Fv designs against a YlxR family protein from Actinomycetota

The site posed a problem of mixed chemistry. Several arginines crowd one side of it, a lone glutamate sits among them, and next to both lies a greasy patch of leucine, valine and proline. A binder must offer acid to the arginines without pushing the glutamate away, and still bury something hydrophobic. The target was a YlxR family protein, and the binder was an antibody Fv, a heavy chain (H:) paired with a light chain (L:). All structures and outcomes here came from computation; no effect described below has been measured at the bench. Residues are numbered sequentially along each chain, not by an antibody scheme.

Target sequence: MTPRRTCIGCRRVRPQDELVRVARTAQGELVLSRRQPGRGAWLCPGSPVCLAAAERRGGFARALRASVSAEAVATLRERLGA

Starting Fv: VH: QVQLVQSGAEVKKPGASVKVSCKASGYTFTSYRMVWVRQAPGQGLEWMGDLNFASGRAFYSENFKGRVTMTRDTSTSTVYMELSSLRSEDTAVYYCARPPFGTLYFAHWGQGTLVTVSS VL: DIQMTQSPSSLSASVGDRVTITCQASQDVDDNLSWYQQKPGKAPKLLIYYADRLADGVPSRFSGSGSGQDYTLTISSLQPEDFATYYCLQSNSLPSTFGQGTKLEIK

Folding the sequences together gives this model.
């Protein structure tokens, strides 16, 4: 069975196959990755609202257990088309 | 349902420019990236670049960076790709494609626009 | 830039055959790998995303596998409508790059 994860934006629990994983590289960048080592931050696909909510609430830093710069989030947002 | 409708076929002479449009409809959000891909006759797919519709910023393939410009019109939900200094090897079908927000895979494609560059 | 090499460049097969097509990246693409089917005169159609996820409306005879630099598209039992050209795409790093394509022809 597919593990279930919580979207860091809307806080709904879903199978991880229904979510997008964001990971933090050693350089502090945020990337879309299913296999990058370490913790992941999970978001609903197709939802700019979930991304915005995650930003407002510090959801990336909390889920990743690491500091996340405003620049890293902005770069991710640009890559996703927000 | 998401639809991408492109402008019609074009015939151009070497040295001219072409501007292909891609109008998006049938979606809930205006936050997305629009990708441009071309395919010369009998050849494979070539990624040209993409445009963040929200910001208007684009990333271009180095193969096209000096000759391609991507823009958008937010009022009509239309993205444009302009290719200048046309050569015969620019004869191709040009596609727009759109990843769903938050993804990197091209789920939606336009029908393609044939651009023919000949003397 | 990440180079994507597909194998084979072409193949002939019969209805009912099992077919595998491979795609090798010049560096790790972290499962940001998708597969597309294209028929003559038509736009490409998404089959597989994130290396192994089946796109909506795509028959279950299509599957994807692999990780890192090596990825495979499998068609478990070919149907007449599956004769087409297949492309992989890495979208891990800009610029995104396609494989050169694999033409699948009826025997």
């Amino acid at each position: 069975m597919t593990p279930r994860r919580t979207c860091i934006g809307c806080r709904r629990v879903r199978p991880q196959d229904e979510l997008v994983r964001v990971a933090r590289t050693a350089q502090g960048e945020l990337v879309l990755s299913r296999r990058q080592p370490g913790r992941g931050a999970w978001l609903c696909p197709g939802s700019p609202v979930c991304l915005a909510a995650a930003e407002r609430r510090g959801g990336f830093a909390r889920a990743l257990r690491a500091s996340v710069s405003a620049e890293a989030v902005a770069t991710l947002r640009e890559r996703l088309g927000a | 349902q998401v639809q991408l409708v492109q402008s019609g076929a074009e015939v151009k002479k070497p040295g001219a420019s072409v501007k292909v449009s891609c109008k998006a409809s049938g979606y809930t959000f205006t936050s997305y990236r629009m990708v441009w891909v071309r395919q010369a006759p009998g050849q494979g797919l070539e990624w040209m670049g993409d445009l963040n519709f929200a910001s208007g910023r684009a990333f271009y393939s180095e193969n096209f960076k000096g000759r391609v410009t991507m823009t958008r019109d937010t009022s009509t939900s239309t993205v444009y790709m302009e290719l200048s200094s046309l050569r015969s090897e620019d004869t191709a079908v040009y596609y727009c494609a759109r990843p769903p927000f938050g993804t990197l895979y091209f789920a939606h494609w336009g029908q393609g626009t044939l651009v023919t560059v000949s003397s | 830039d990440i180079q994507m090499t597909q194998s084979p460049s072409s193949l002939s097969a019969s209805v009912g055959d099992r077919v595998t097509i491979t795609c090798q990246a010049s560096q790790d693409v972290d499962d940001n790998l998708s597969w597309y089917q294209q028929k003559p005169g038509k736009a490409p159609k998404l089959l597989i995303y994130y290396a192994d996820r089946l796109a909506d409306g795509v028959p279950s005879r299509f599957s994807g596998s692999g990780s890192g630099q090596d990825y495979t598209l499998t068609i478990s039992s070919l149907q007449p409508e599956d004769f087409a050209t297949y492309y992989c795409l890495q979208s891990n790093s800009l610029p995104s790059t396609f494989g050169q394509g694999t033409k699948l022809e009826i025997k």

In the starting model, the heavy chain covered the target's Glu78, Pro48 and C-terminal Gly81 and Ala82, with H:Phe101 of CDR-H3 at the center. The light chain faced the target's Arg34, Arg35 and Arg79, using L:Asp31 and L:Asp52 as acids. Each design below was compared with the running best at that point.

The first design carried H:Arg57→Tyr + L:Asp31→Gln, in CDR-H2 and CDR-L1. Together the mutations were computed to be unfavorable. H:Arg57 had lain against the target's Glu78, and L:Asp31 had formed a salt bridge with the target's Arg35. Neither replacement settled into a reliable modelled position. Both changes removed a charge that faced its opposite, which may explain the drop, but the pair cannot be separated here. The starting Fv remained the running best.

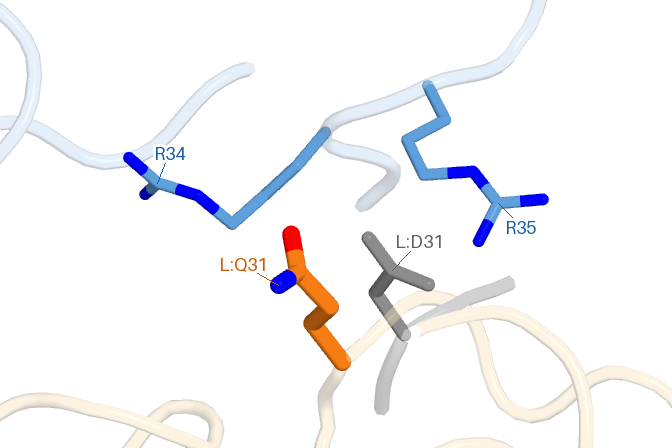
L:Asp31→Gln in close-up, with the old side chain gray, the new one orange, and the target's Arg34 and Arg35 blue. These views use one predicted model apiece and draw its polar contacts as dashes; a bond that most other predictions lack is treated as absent in the text.

The next design changed CDR-L1 alone, L:Asn32→His. Predicted binding was greatly improved. L:Asn32 had hydrogen-bonded to the backbone of the target's Leu32; L:His32 kept that bond and also lay against the leucine itself. Nearby, L:Asp31 gained a salt bridge with the target's Arg34. The larger ring probably covers the leucine better while staying polar enough for the hydrogen bond. L:His32 was carried forward.

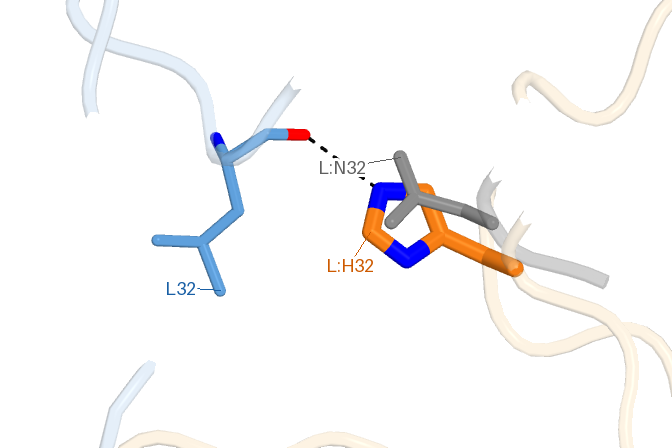
L:Asn32→His beside the target's Leu32.

In CDR-H2, H:Asn52→Ser was tried. It scored below the running best, which stood. H:Asn52 had hydrogen-bonded to both the side chain and the backbone of the target's Glu78 and rested on Gly81. H:Ser52 only grazed those residues. Serine is polar too, but probably too short to replace what asparagine did.

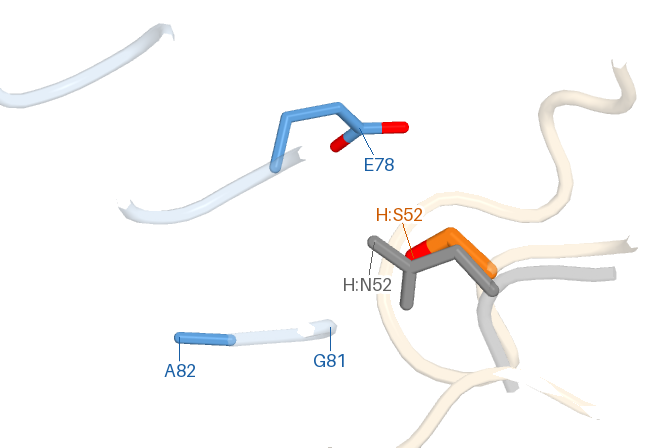
H:Asn52→Ser with the target's Glu78, Gly81 and Ala82.

H:Pro99→Ile came next, at the start of CDR-H3. This mutation was computed to be favorable, and H:Ile99 joined the running best. Neither side chain held a lasting contact with the target, so any benefit had to be indirect. Other contacts shifted in both directions: H:Asn52 gained a hydrogen bond to the backbone of the target's Ala82 and H:Gly102 paired backbone to backbone with Leu80, while H:Phe101 lost its backbone pairing with Gly46. These shifts do not settle why the design improved.

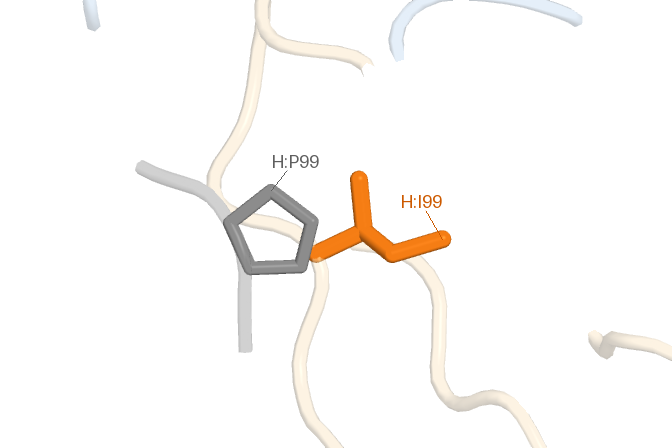
H:Pro99→Ile, with no target residue close enough to be drawn.

H:Arg57→Lys returned to CDR-H2 with a milder swap. Predicted binding was essentially unchanged, and H:Arg57 was kept. The arginine had packed against the target's Glu78 and formed a salt bridge with it; the lysine still packed there, though the salt bridge was no longer seen. Keeping a positive charge near the glutamate may be enough at this position.

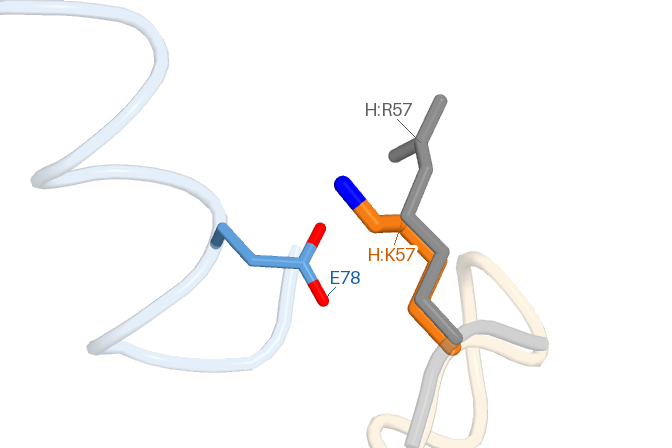
H:Arg57→Lys at the target's Glu78.

H:Arg33→Phe, in CDR-H1, placed an aromatic ring between the target's Glu78 and Arg79. It was predicted to reduce binding and was not kept. H:Arg33 had packed on the target's Arg79 and Gly81 and hydrogen-bonded to the backbone of Arg79, despite the like charge nearby. H:Phe33 kept the packing but could not make the hydrogen bond. Contacts from H:Asn52 and H:Ser55 to Glu78 also weakened. The lost polar contacts probably outweighed the ring.

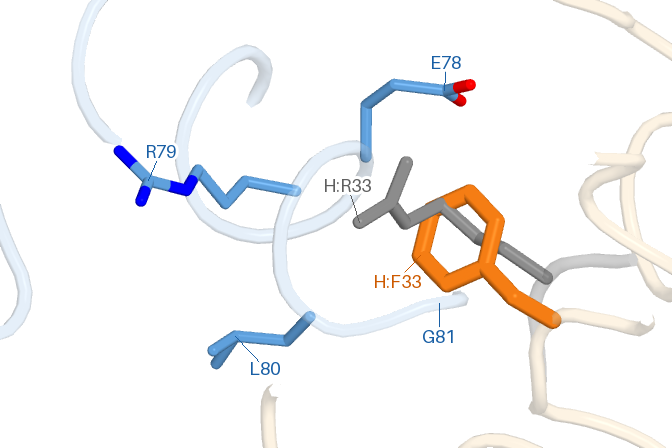
H:Arg33→Phe with the target's Glu78, Arg79, Leu80 and Gly81.

H:Ala54→Ser, again in CDR-H2, left the score about where it was, and the running best stood. Both side chains rested on the target's Ala82. The added hydroxyl found no partner there, in keeping with so small an effect.

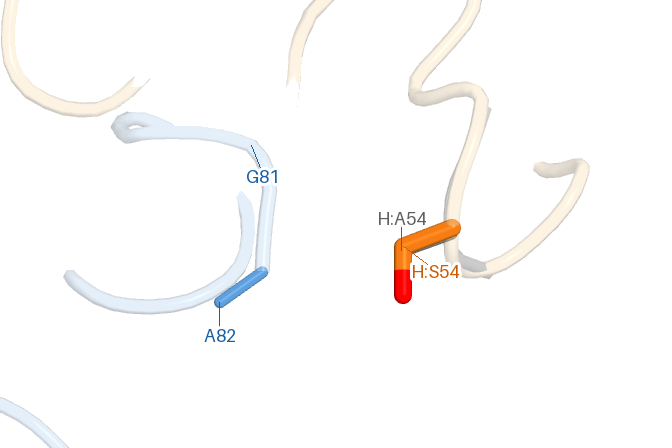
H:Ala54→Ser with the target's Gly81 and Ala82.

H:Gly102→Leu + H:Phe106→Leu altered CDR-H3 at two places. The pair scored below the running best and was dropped. H:Gly102 had offered only backbone pairing with the target's Leu80. H:Leu102 lost that pairing but reached into the greasy patch, touching Val20, Leu43, Pro45 and Leu80. H:Phe106 had no lasting target contact before or after its change. More hydrophobic contact did not bring a better score, and this pair alone could not show which mutation was at fault.

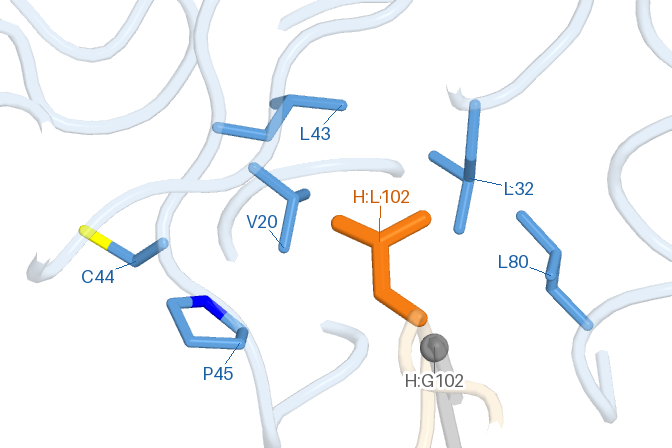
H:Gly102→Leu with the target's Val20, Leu32, Leu43, Cys44, Pro45 and Leu80.

H:Ser55→Asp put an acid in CDR-H2. Predicted binding was greatly reduced, so H:Ser55 stayed. The serine had hydrogen-bonded to the side chain of the target's Glu78. The aspartate instead brought a second negative charge close to it, and H:Arg57 no longer packed there. Repulsion between the two acids is the likely cause.

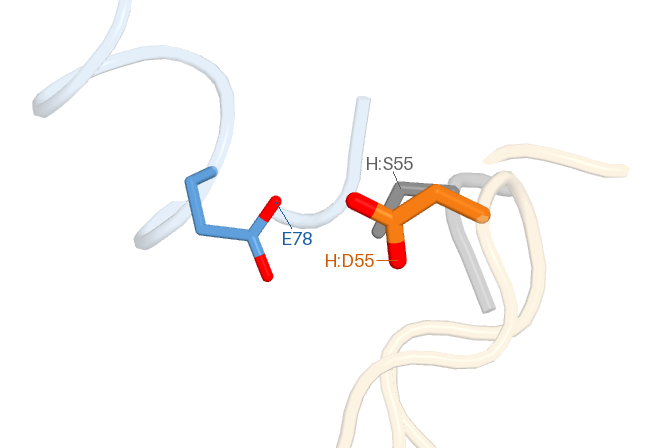
H:Ser55→Asp at the target's Glu78.

H:Phe101→Ile tested the center of CDR-H3. The change was computed to be unfavorable and was not carried forward. H:Phe101 had spread over the target's Gly46, Ser47, Pro48, Leu51, Leu80, Gly81 and Ala82. H:Ile101 still touched most of these but let go of Leu80 and Gly81. A smaller side chain probably fills this broad, greasy surface less completely.

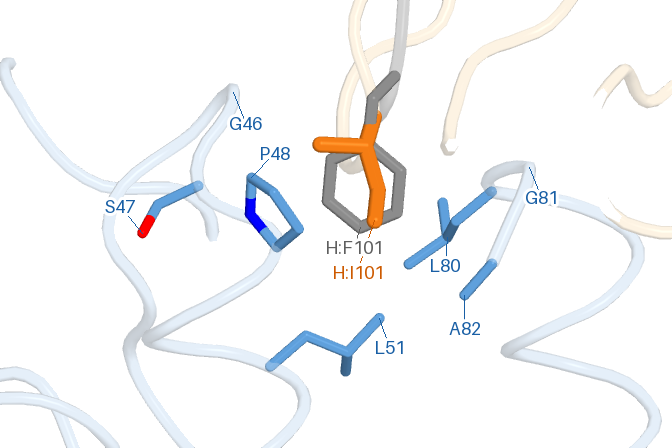
H:Phe101→Ile with the target's Gly46, Ser47, Pro48, Leu51, Leu80, Gly81 and Ala82.

H:Tyr32→Lys + L:Ala51→Ile joined a CDR-H1 change to one in CDR-L2. The combination scored below the running best, which was retained. Position H:32 kept its backbone pairing with the target's Gly81, and L:Ala51 had made only marginal contact with Arg34, which L:Ile51 did not keep. The clearer loss lay elsewhere, where L:Asp31 gave up its salt bridge with the target's Arg35. The contacts do not say which mutation was responsible.

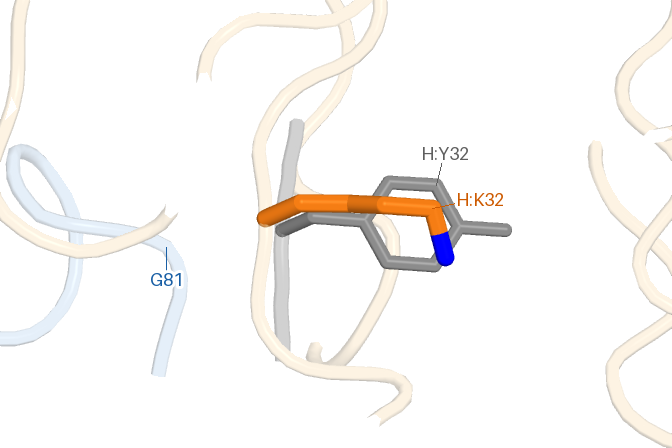
H:Tyr32→Lys with the target's Gly81.

H:Gly102→Ser + L:Asp31→Gln was then modelled. Predicted binding was about unchanged, and the running best stayed. H:Ser102 kept the backbone pairing with the target's Leu80 and added a hydrogen bond to the backbone of Gly46. L:Gln31 gave up the salt bridges with Arg34 and Arg35, keeping a hydrogen bond to Arg34 and packing on Arg35. A small gain may have offset a small loss, but the pair does not prove it.

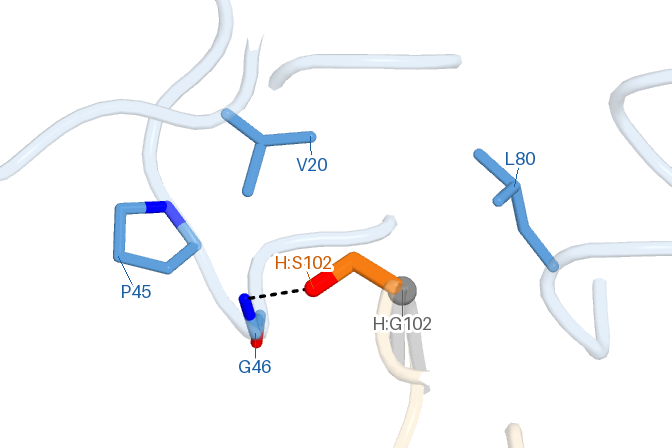
H:Gly102→Ser with the target's Val20, Pro45, Gly46 and Leu80.

L:Asn92→His, in CDR-L3, made no real difference to the prediction, and L:Asn92 was kept. Both side chains only skimmed the target's Arg79, so the position seems to lie at the edge of the interface.

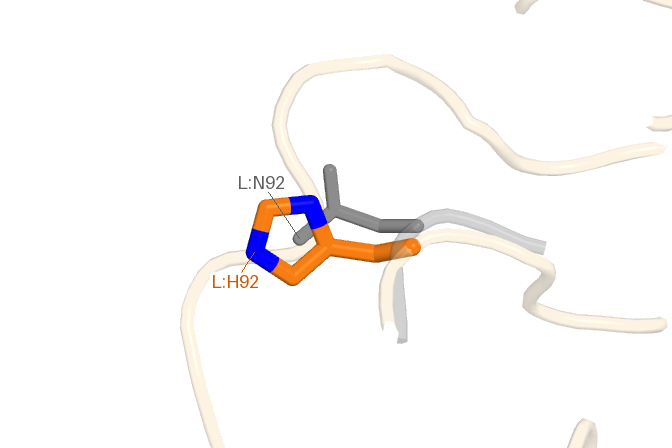
L:Asn92→His, with no target residue close enough to be drawn.

H:Gly102→Leu was next modelled on its own. It too was predicted to reduce binding, so H:Gly102 stayed. The leucine packed on the target's Val20, Leu43, Pro45 and Leu80 and this time kept the backbone pairing with Leu80. In exchange, H:Leu104 lost its packing on Arg79 and H:Asn52 its hydrogen bond to the backbone of Ala82. Leucine at this position was therefore unfavorable even without the change at H:106, perhaps because it disturbed its neighbors.

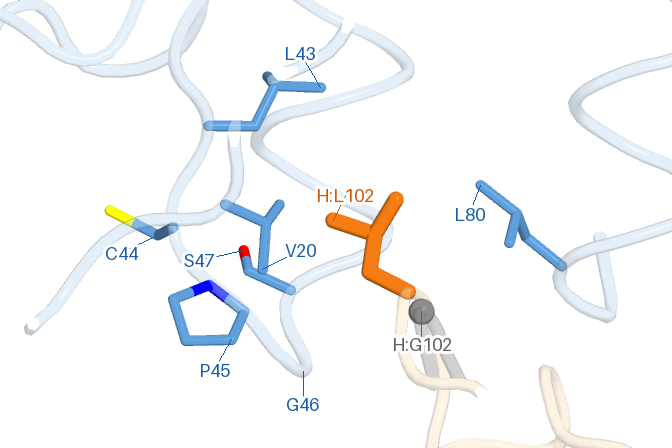
H:Gly102→Leu alone, with the target's Val20, Leu43, Cys44, Pro45, Gly46, Ser47 and Leu80.

H:Phe29→Ser + H:Gly102→Met combined CDR-H1 and CDR-H3. Predicted binding was improved, and both mutations were carried forward. H:Met102 packed on the target's Val20, Leu43 and Pro45 and kept the backbone pairing with Leu80. Position H:29 had no lasting target contact before or after. Methionine's flexible chain may suit the patch better than leucine, but its contacts looked much like leucine's, and neither mutation was tested alone, so the credit stays shared.

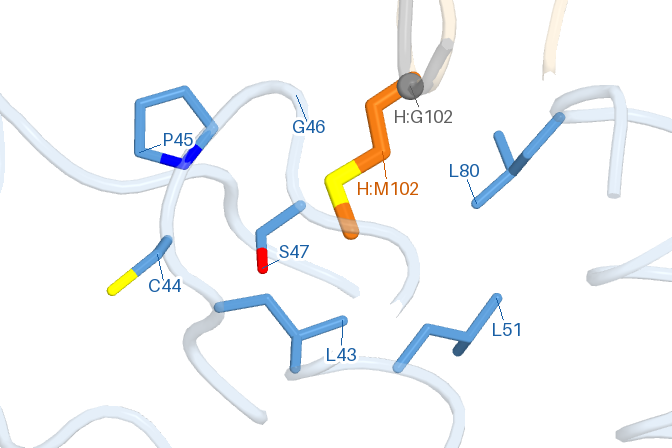
H:Gly102→Met with the target's Leu43, Cys44, Pro45, Gly46, Ser47, Leu51 and Leu80.

That design was the overall best, scoring far above the starting Fv. It carries H:Phe29→Ser, H:Pro99→Ile, H:Gly102→Met and L:Asn32→His.

Final Fv: VH: QVQLVQSGAEVKKPGASVKVSCKASGYTSTSYRMVWVRQAPGQGLEWMGDLNFASGRAFYSENFKGRVTMTRDTSTSTVYMELSSLRSEDTAVYYCARIPFMTLYFAHWGQGTLVTVSS VL: DIQMTQSPSSLSASVGDRVTITCQASQDVDDHLSWYQQKPGKAPKLLIYYADRLADGVPSRFSGSGSGQDYTLTISSLQPEDFATYYCLQSNSLPSTFGQGTKLEIK

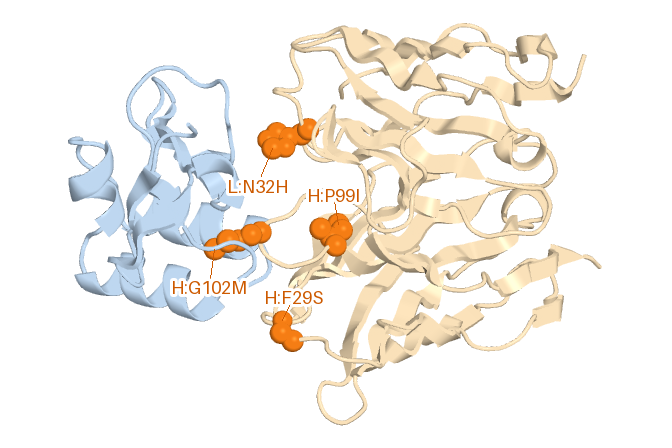
The whole final complex, with the target pale blue, the binder pale orange, and the side chains that differ from the start as orange spheres.

For this target, the predictions favor a binder that treats each part of the site differently. Around the target's Glu78 they favor hydrogen-bonding groups and positive charge: asparagine at H:52, arginine at H:33, serine at H:55, and arginine or lysine at H:57. An acid at H:55 is the change to avoid most. Over Pro48, Leu51 and Leu80, a large aromatic at H:101 is preferred to a smaller aliphatic. At H:102, which faces Val20, Leu43 and Pro45, leucine was unfavorable both times, while methionine appeared only in an improved pair, so greasy contact alone is no guide. At L:32, histidine is strongly favored for meeting both the backbone and the side chain of the target's Leu32. Acids at L:31 and L:52 face the target's arginines, although glutamine at L:31 was tolerated in one pair and part of a worse one in another. H:54 and L:92 accepted the single swaps tried and seem to offer little to gain. Isoleucine at H:99 helped without touching the target, a reminder that residues behind the interface can matter too.